# Substitutions in a minibinder against a Photinus pyralis lipocalin-family protein

The target was a lipocalin/cytosolic fatty-acid binding domain-containing protein from Photinus pyralis.

Target sequence: MIAHVLLISLAVTYATSPPQPPRPEPSKCPHDESFPGLDMTKMKGRWHVAAASTTIPLGDRGLVKPIQGQTVTITGRPGENRLIHSVGKRQPFTHEYTIVQEEREINAYTPERVNELKFAVVATDYDNVALIVTCEQHFTDNRVARVLVRHSARDNQRYLDQMYEHLPGRGFQIENMEKVEM

Starting binder sequence: MLSFPGQSIDKEFLLEYIKKNAPEELYKEVEKLIKSGKYKEVAGIAQLNGTLIVLLVDEEGSVEVEKAKLKQ

Folding the sequences together gives this model.
Amino acid sequence: MIAHVLLISLAVTYATSPPQPPRPEPSKCPHDESFPGLDMTKMKGRWHVAAASTTIPLGDRGLVKPIQGQTVTITGRPGENRLIHSVGKRQPFTHEYTIVQEEREINAYTPERVNELKFAVVATDYDNVALIVTCEQHFTDNRVARVLVRHSARDNQRYLDQMYEHLPGRGFQIENMEKVEM
Amino acid sequence: MLSFPGQSIDKEFLLEYIKKNAPEELYKEVEKLIKSGKYKEVAGIAQLNGTLIVLLVDEEGSVEVEKAKLKQ
């Protein structure tokens, strides 16, 4: 499969503008703050996506659904934290972001420092399961809930049930969650 | 740039959205590239160094990448 592709969030005009990045538009995700006291250093390591919400962000019948075979790896190195999102079961493609945390807001940026995603860690025990919510800033109001688990080989239904309890308070319907094959 | 991190959408619905919301020249390049691929869903569209890149996926999570240099 094709080598890793760096996706760049860029609203491109054909005018050859100077290199200043576009100003991000305001977020439409006002309730997607992380729980108080989140420690992103404890989020480090590999997570498997066990479930994710479906949405219809473009209106009408344009259903957006999860791709099978996903991991999220959070790594901390001196000077910079990164999020590596691997997507696809065979020869996956990856997205790499720099993580910036400002209090309860977490933003993931491409290398050009354009804000591509706001995300929140809604709940986690750090060692087994987490619920995260993302919101795309400049494309649609595509809010996506994802349940992350540390261990892909075990039955995670108990962890799904625990994280699903948080969904109604964040405006997600449990029946719109799909399990993701790991 | 259009991205559904970790998600995909049917390419016909995405093309209709882009037709309504993007410049015609961009739509035509995107349409050409999406239709050259065999998989039916789109996970992302990006532009990198004058190259348009489309990620296409099937229901089982297999990925193909289509690329084309933009005109001019």

All structures and binding changes were computed, and none was measured in the laboratory.

## Binder loops

With P5F+L48F in place, the target was predicted to be engaged better than by the starting design. Binder Pro5 had rested against target Glu136, whereas the larger Phe5 reached His85, Tyr97, Leu83 and their neighbours. Binder Leu48 had made no lasting contact, while Phe48 met target Val114. The pose also moved, and neither substitution could be credited alone. This candidate became the reference.

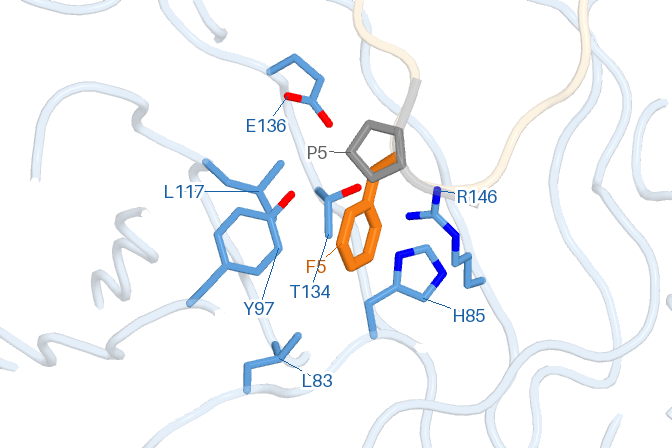
P5F is shown near target His85, Tyr97 and Glu136, with the old side chain gray, the new one orange and target residues blue. Throughout, dashed lines are the polar contacts of just the one model drawn; the text follows the consensus of the predictions, so the two can differ.

E60D lowered the predicted affinity relative to the reference. Binder Glu60 had only grazed target Lys89 and Arg90, and the shorter Asp60 formed a salt bridge with Arg90. However, the binder shifted and its Glu41 and Phe48 lost contacts, which may have outweighed the new charge pair. Glu60 was retained.

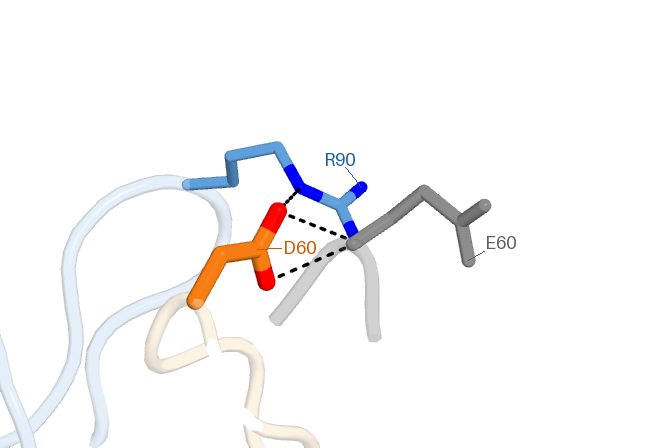
E60D is shown with target Arg90, the old binder overlaid on the new pose.

## Binder strands facing target Ile67 and Phe93

Swapping in E41Q gave a much weaker predicted binder. Glu41, on the binder's first strand, had lain against target Ile67, while the neutral Gln41 merely brushed Lys65. The pose changed, and the binder's third strand lost contacts with target Arg90 and Gln91. The substitution was not kept.

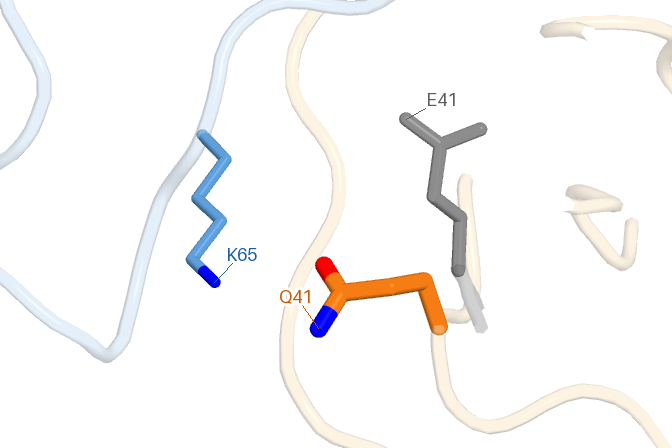
E41Q is shown with target Lys65, the old binder overlaid on the new pose.

With E41D, the modelled association deteriorated sharply. Binder Asp41 traded the Ile67 contact for a salt bridge with target Lys65, and the same third-strand contacts disappeared as the pose moved. Glu41 stayed, and the two results suggested that both its length and its charge mattered.

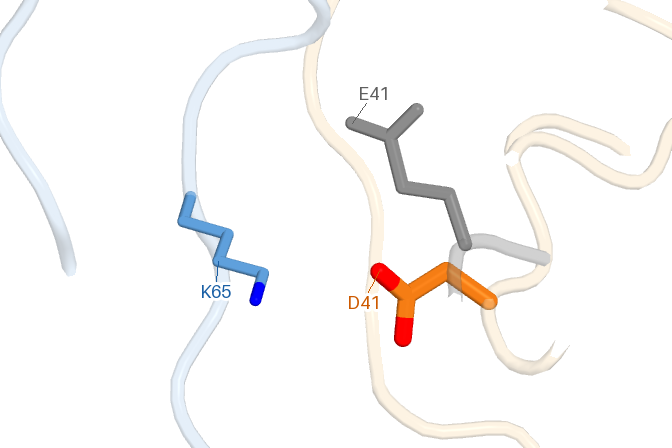
E41D is shown with target Lys65, the old binder overlaid on the new pose.

The effect of L55F was a large drop in predicted affinity. On the binder's second strand, both Leu55 and Phe55 touched target Phe93, but binder Val63 lost its contact with target Pro92. The ring may have crowded this patch, although the contacts did not explain so large a loss. Leu55 was retained.

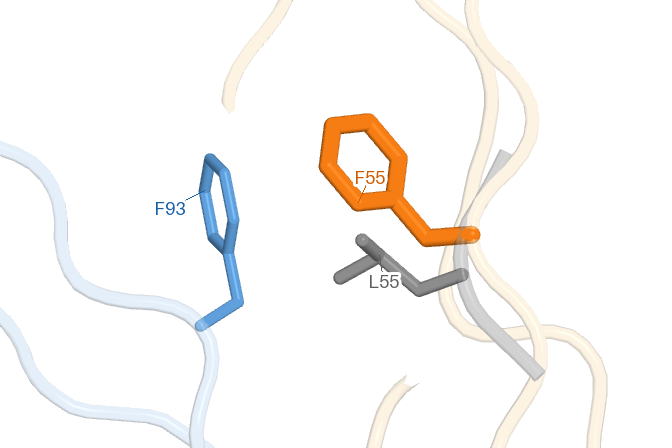
L55F is shown with target Phe93.

## The binder's N-terminal loop

For Q7Y, the computed change in binding was an increase. Binder Gln7 had hydrogen-bonded to the backbone of target Ser53 and touched Val64 and Val144. Tyr7 preserved these interactions and also packed against Ser53, Lys65 and Pro66, plausibly because its ring offered more surface behind a polar tip. Binder Phe5 meanwhile moved from target Leu83, Leu117 and Thr134 toward Val87, Phe93 and His95. The candidate became the reference.

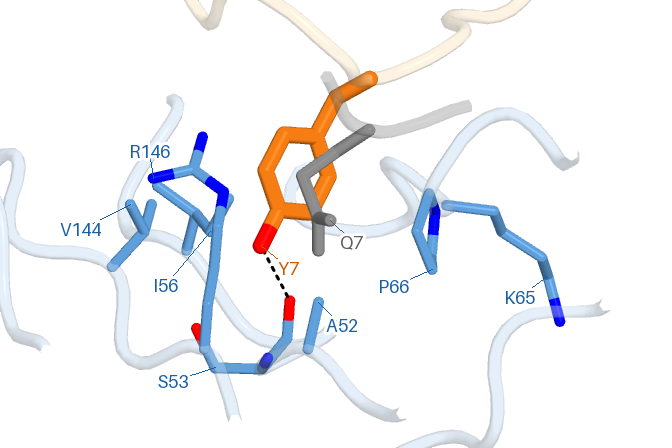
Q7Y is shown among target Ser53, Lys65, Pro66 and Val144.

With F4P, the target was predicted to be engaged better than by the reference. Binder Phe4 had contacted target Ile56 and Asn142, whereas Pro4 sat against Val144, and the adjacent Phe5 gained target Thr94. Removing a bulky ring may have let the loop settle more closely. F4P was carried forward.

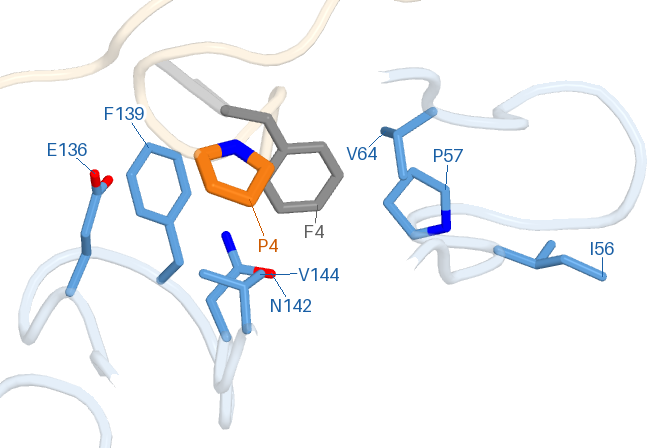
F4P is shown near target Ile56, Asn142 and Val144.

L2I neither raised nor lowered the predicted affinity appreciably. Binder Leu2 had scarcely reached target Leu58, and Ile2 was similarly marginal at Phe139, so this position probably contributed little. The reference was unchanged.

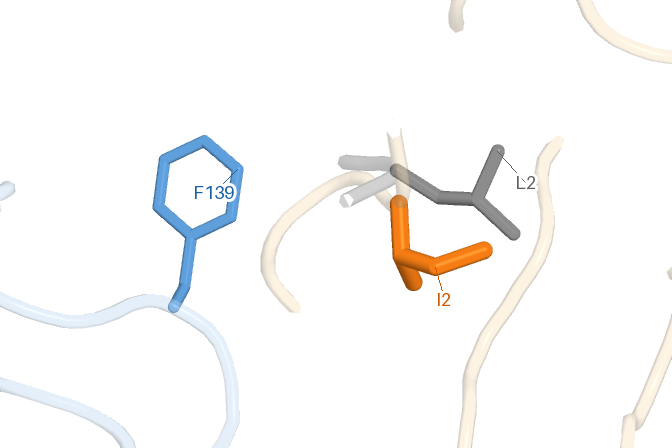
L2I is shown with target Phe139.

Introducing P4Q left a binder predicted to bind much like the reference. Gln4 kept the contact with target Val144, added Glu136 and Phe139, and hydrogen-bonded to the backbone of Asn142. Proline's rigidity thus appeared dispensable, yet the added contacts brought no clear benefit. Pro4 remained.

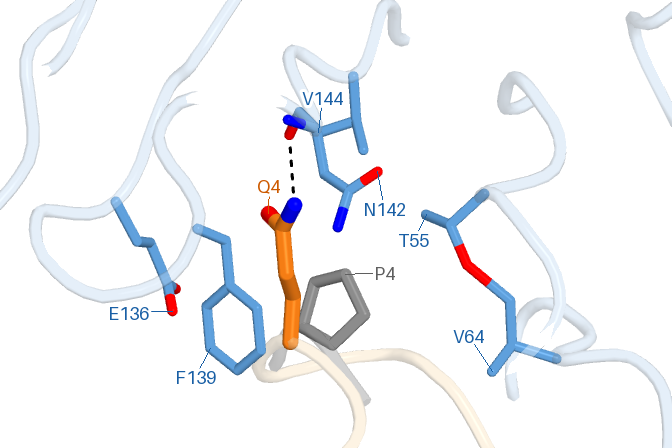
P4Q is shown near target Glu136, Phe139, Asn142 and Val144.

## Contacts around target residues 61–67 and 85–95

With E16R+V63A, the modelled association seemed to hold. On the binder's first helix, Arg16 gave up the salt bridge that Glu16 had made with target Arg61. On the third strand, Ala63 lost valine's packing against target Pro92 and Phe93 but kept the backbone hydrogen bond to Gln91. The lost interactions appeared expendable, at least in this combination, which was not adopted.

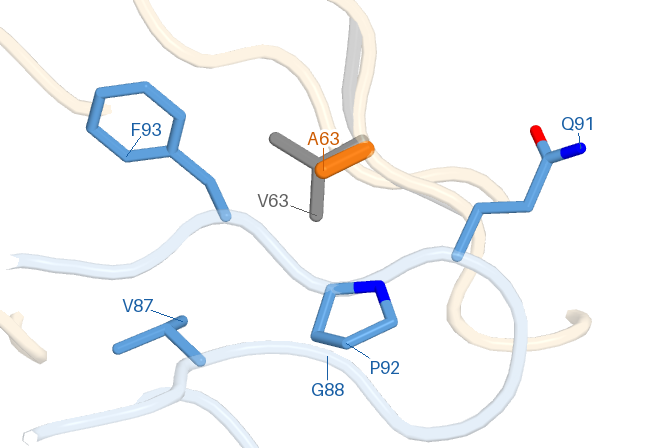
V63A is shown beside target Gln91, Pro92 and Phe93.

F5H+Y7Q had little effect on predicted affinity. Binder His5 kept most of the Phe5 contacts and added a hydrogen bond to the backbone of target His85. Gln7 still bonded to target Ser53 and reached Val64, Lys65, Pro66 and Val144. Either His5 offset the loss of tyrosine, or tyrosine mattered less in this version of the loop. The reference stood.

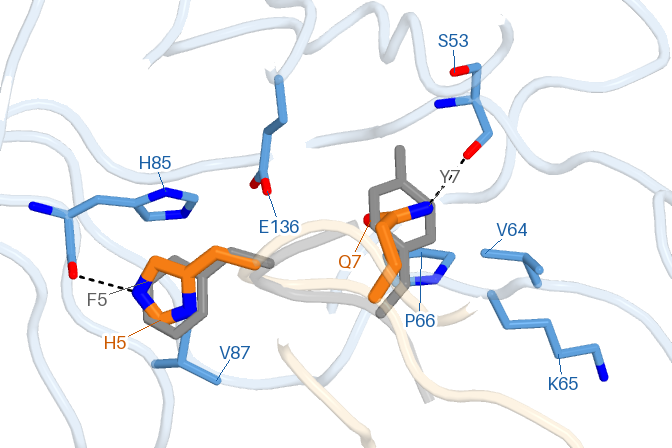
Y7Q and F5H are shown near target Ser53, Lys65, His85 and Val87.

For S8G, the computed change in binding was negligible. Binder Ser8 had bonded to the backbone of target Lys65 through both its hydroxyl and its main chain. Gly8 kept only the main-chain bond, which apparently sufficed. Ser8 was retained.

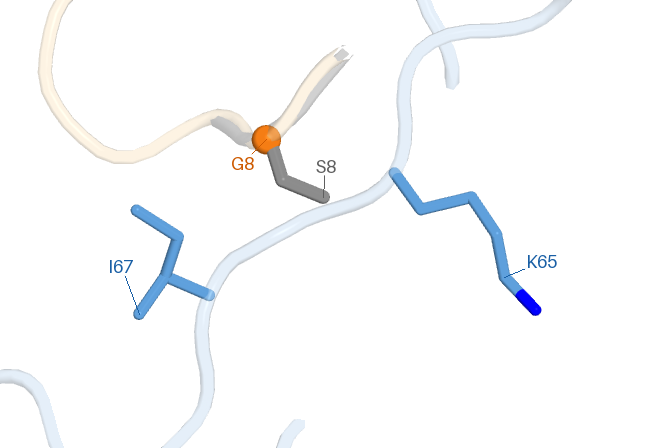
S8G is shown with target Lys65 and Ile67.

With E41D+Q72R, the target was predicted to be engaged far worse than by the reference. Binder Asp41 again exchanged target Ile67 for a salt bridge with Lys65, and the pose shifted. Neither Gln72 nor Arg72, at the binder's C-terminus, made a persistent contact. E41D was the likelier cause, given its earlier result alone, and both substitutions were discarded.

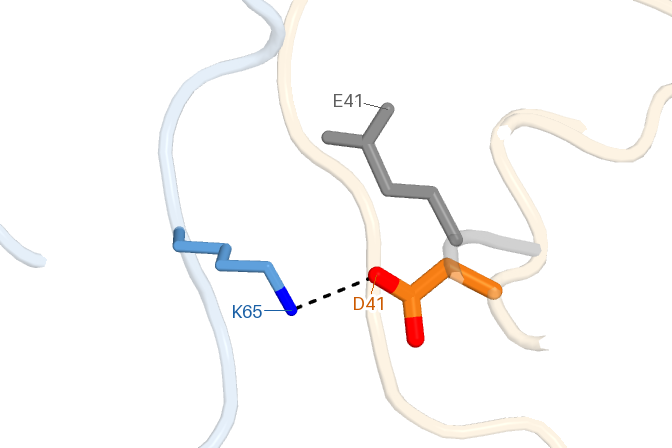
E41D is shown with target Lys65, the old binder overlaid on the new pose.

V63Q lowered the predicted affinity. Binder Gln63 still touched target Phe93 and gained a hydrogen bond to the backbone of Val87, but lost Pro92 and the main-chain bond to Gln91. Because Ala63 had kept that bond and been tolerated alongside E16R, disturbed strand pairing was a plausible explanation. Val63 stayed.

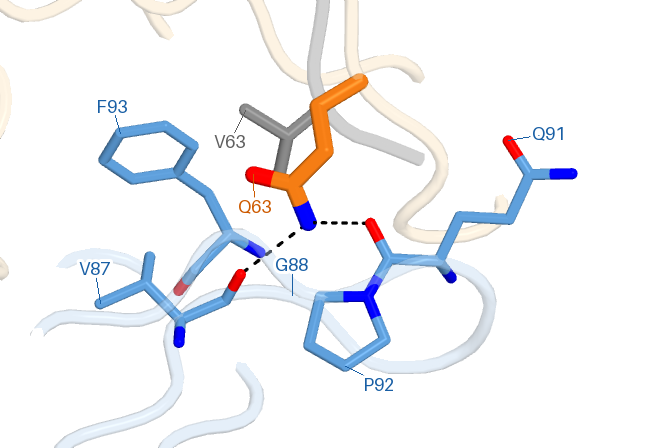
V63Q is shown near target Val87, Gln91, Pro92 and Phe93.

## Loops facing target His138 and His85

Swapping in F48P gave a binder predicted to match the reference. Binder Phe48 had packed against target His138 and made backbone hydrogen bonds to Val114 and His138, whereas Pro48 kept only the packing. An aromatic ring therefore seemed unnecessary here. The substitution was not adopted.

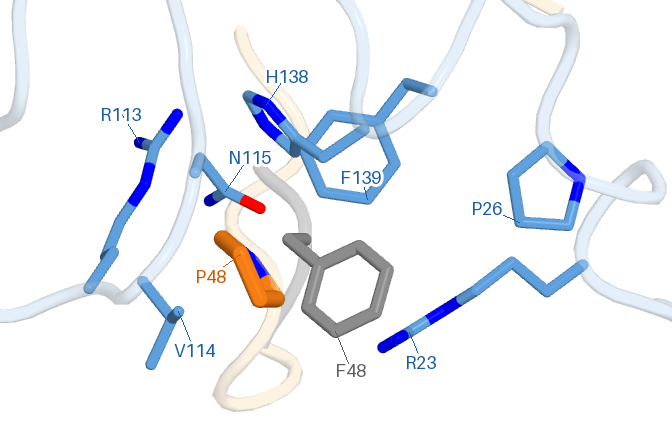
F48P is shown near target Val114 and His138.

With F5Y+E12S, the modelled association also appeared to hold. Binder Tyr5 occupied much the same site as Phe5 and added hydrogen bonds to the backbones of target His85, Phe93 and His95. Ser12 lost the salt bridge from binder Glu12 to target Arg61. The effects may have been small or may have cancelled, and the reference was kept.

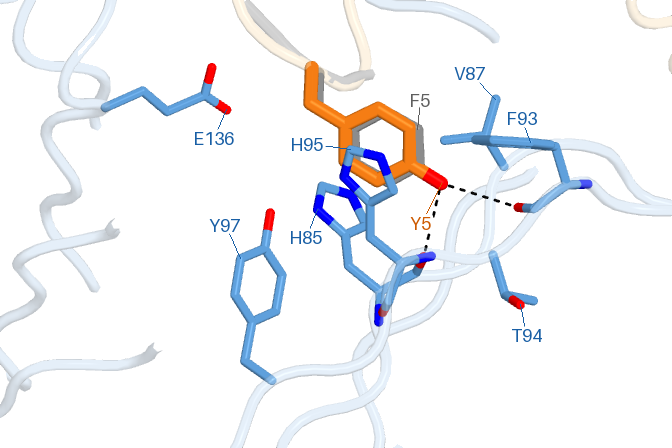
F5Y is shown among target His85, Val87, Phe93 and His95.

The effect of G6A was to reduce predicted affinity. Binder Ala6 preserved glycine's backbone bonds to target Ile67 and Gln70, and its methyl group touched Val87. However, binder Phe5 lost Val87 and Phe93, and Pro4 lost Val144, suggesting that even a small side chain displaced the loop. Gly6 was retained.

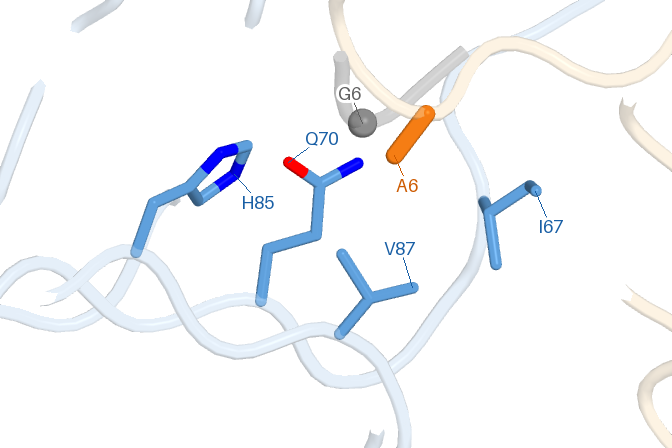
G6A is shown with target Ile67, Gln70, His85 and Val87.

## What the predictions favored

The best design carried F4P+P5F+Q7Y+L48F. It was predicted to bind far better than the starting design, with a confidently modelled interface.

Final binder sequence: MLSPFGYSIDKEFLLEYIKKNAPEELYKEVEKLIKSGKYKEVAGIAQFNGTLIVLLVDEEGSVEVEKAKLKQ

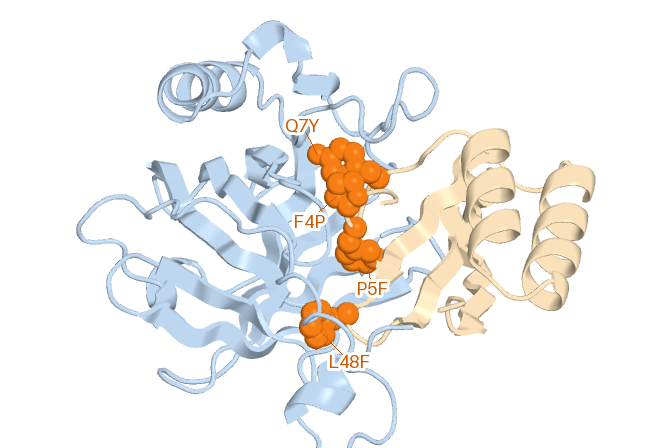
The final complex is shown with the target pale blue, the binder pale orange and side chains that differ from the start as orange spheres.

Much of the modelled interface rested on binder positions 4–8. The predictions favored proline or glutamine over phenylalanine at position 4, and an aromatic ring at position 5 against target His85, Val87, Phe93 and His95. They favored glycine at position 6 and a residue at position 7 that bonded to target Ser53 while packing near Val64 and Pro66. Tyrosine did this best when tested alone.

On the binder's strands, the predictions favored Glu41 against target Ile67, Leu55 against Phe93, and a small nonpolar residue at position 63 that preserved backbone pairing with Gln91. Binder positions 2, 8 and 48 tolerated the changes tried, as did 12 and 16 within paired substitutions. The changes to avoid were shortening or neutralizing Glu41, shortening Glu60, and adding bulk at positions 6, 55 or 63. A new salt bridge or hydrogen bond did not improve predicted binding when it came at the expense of the existing fit.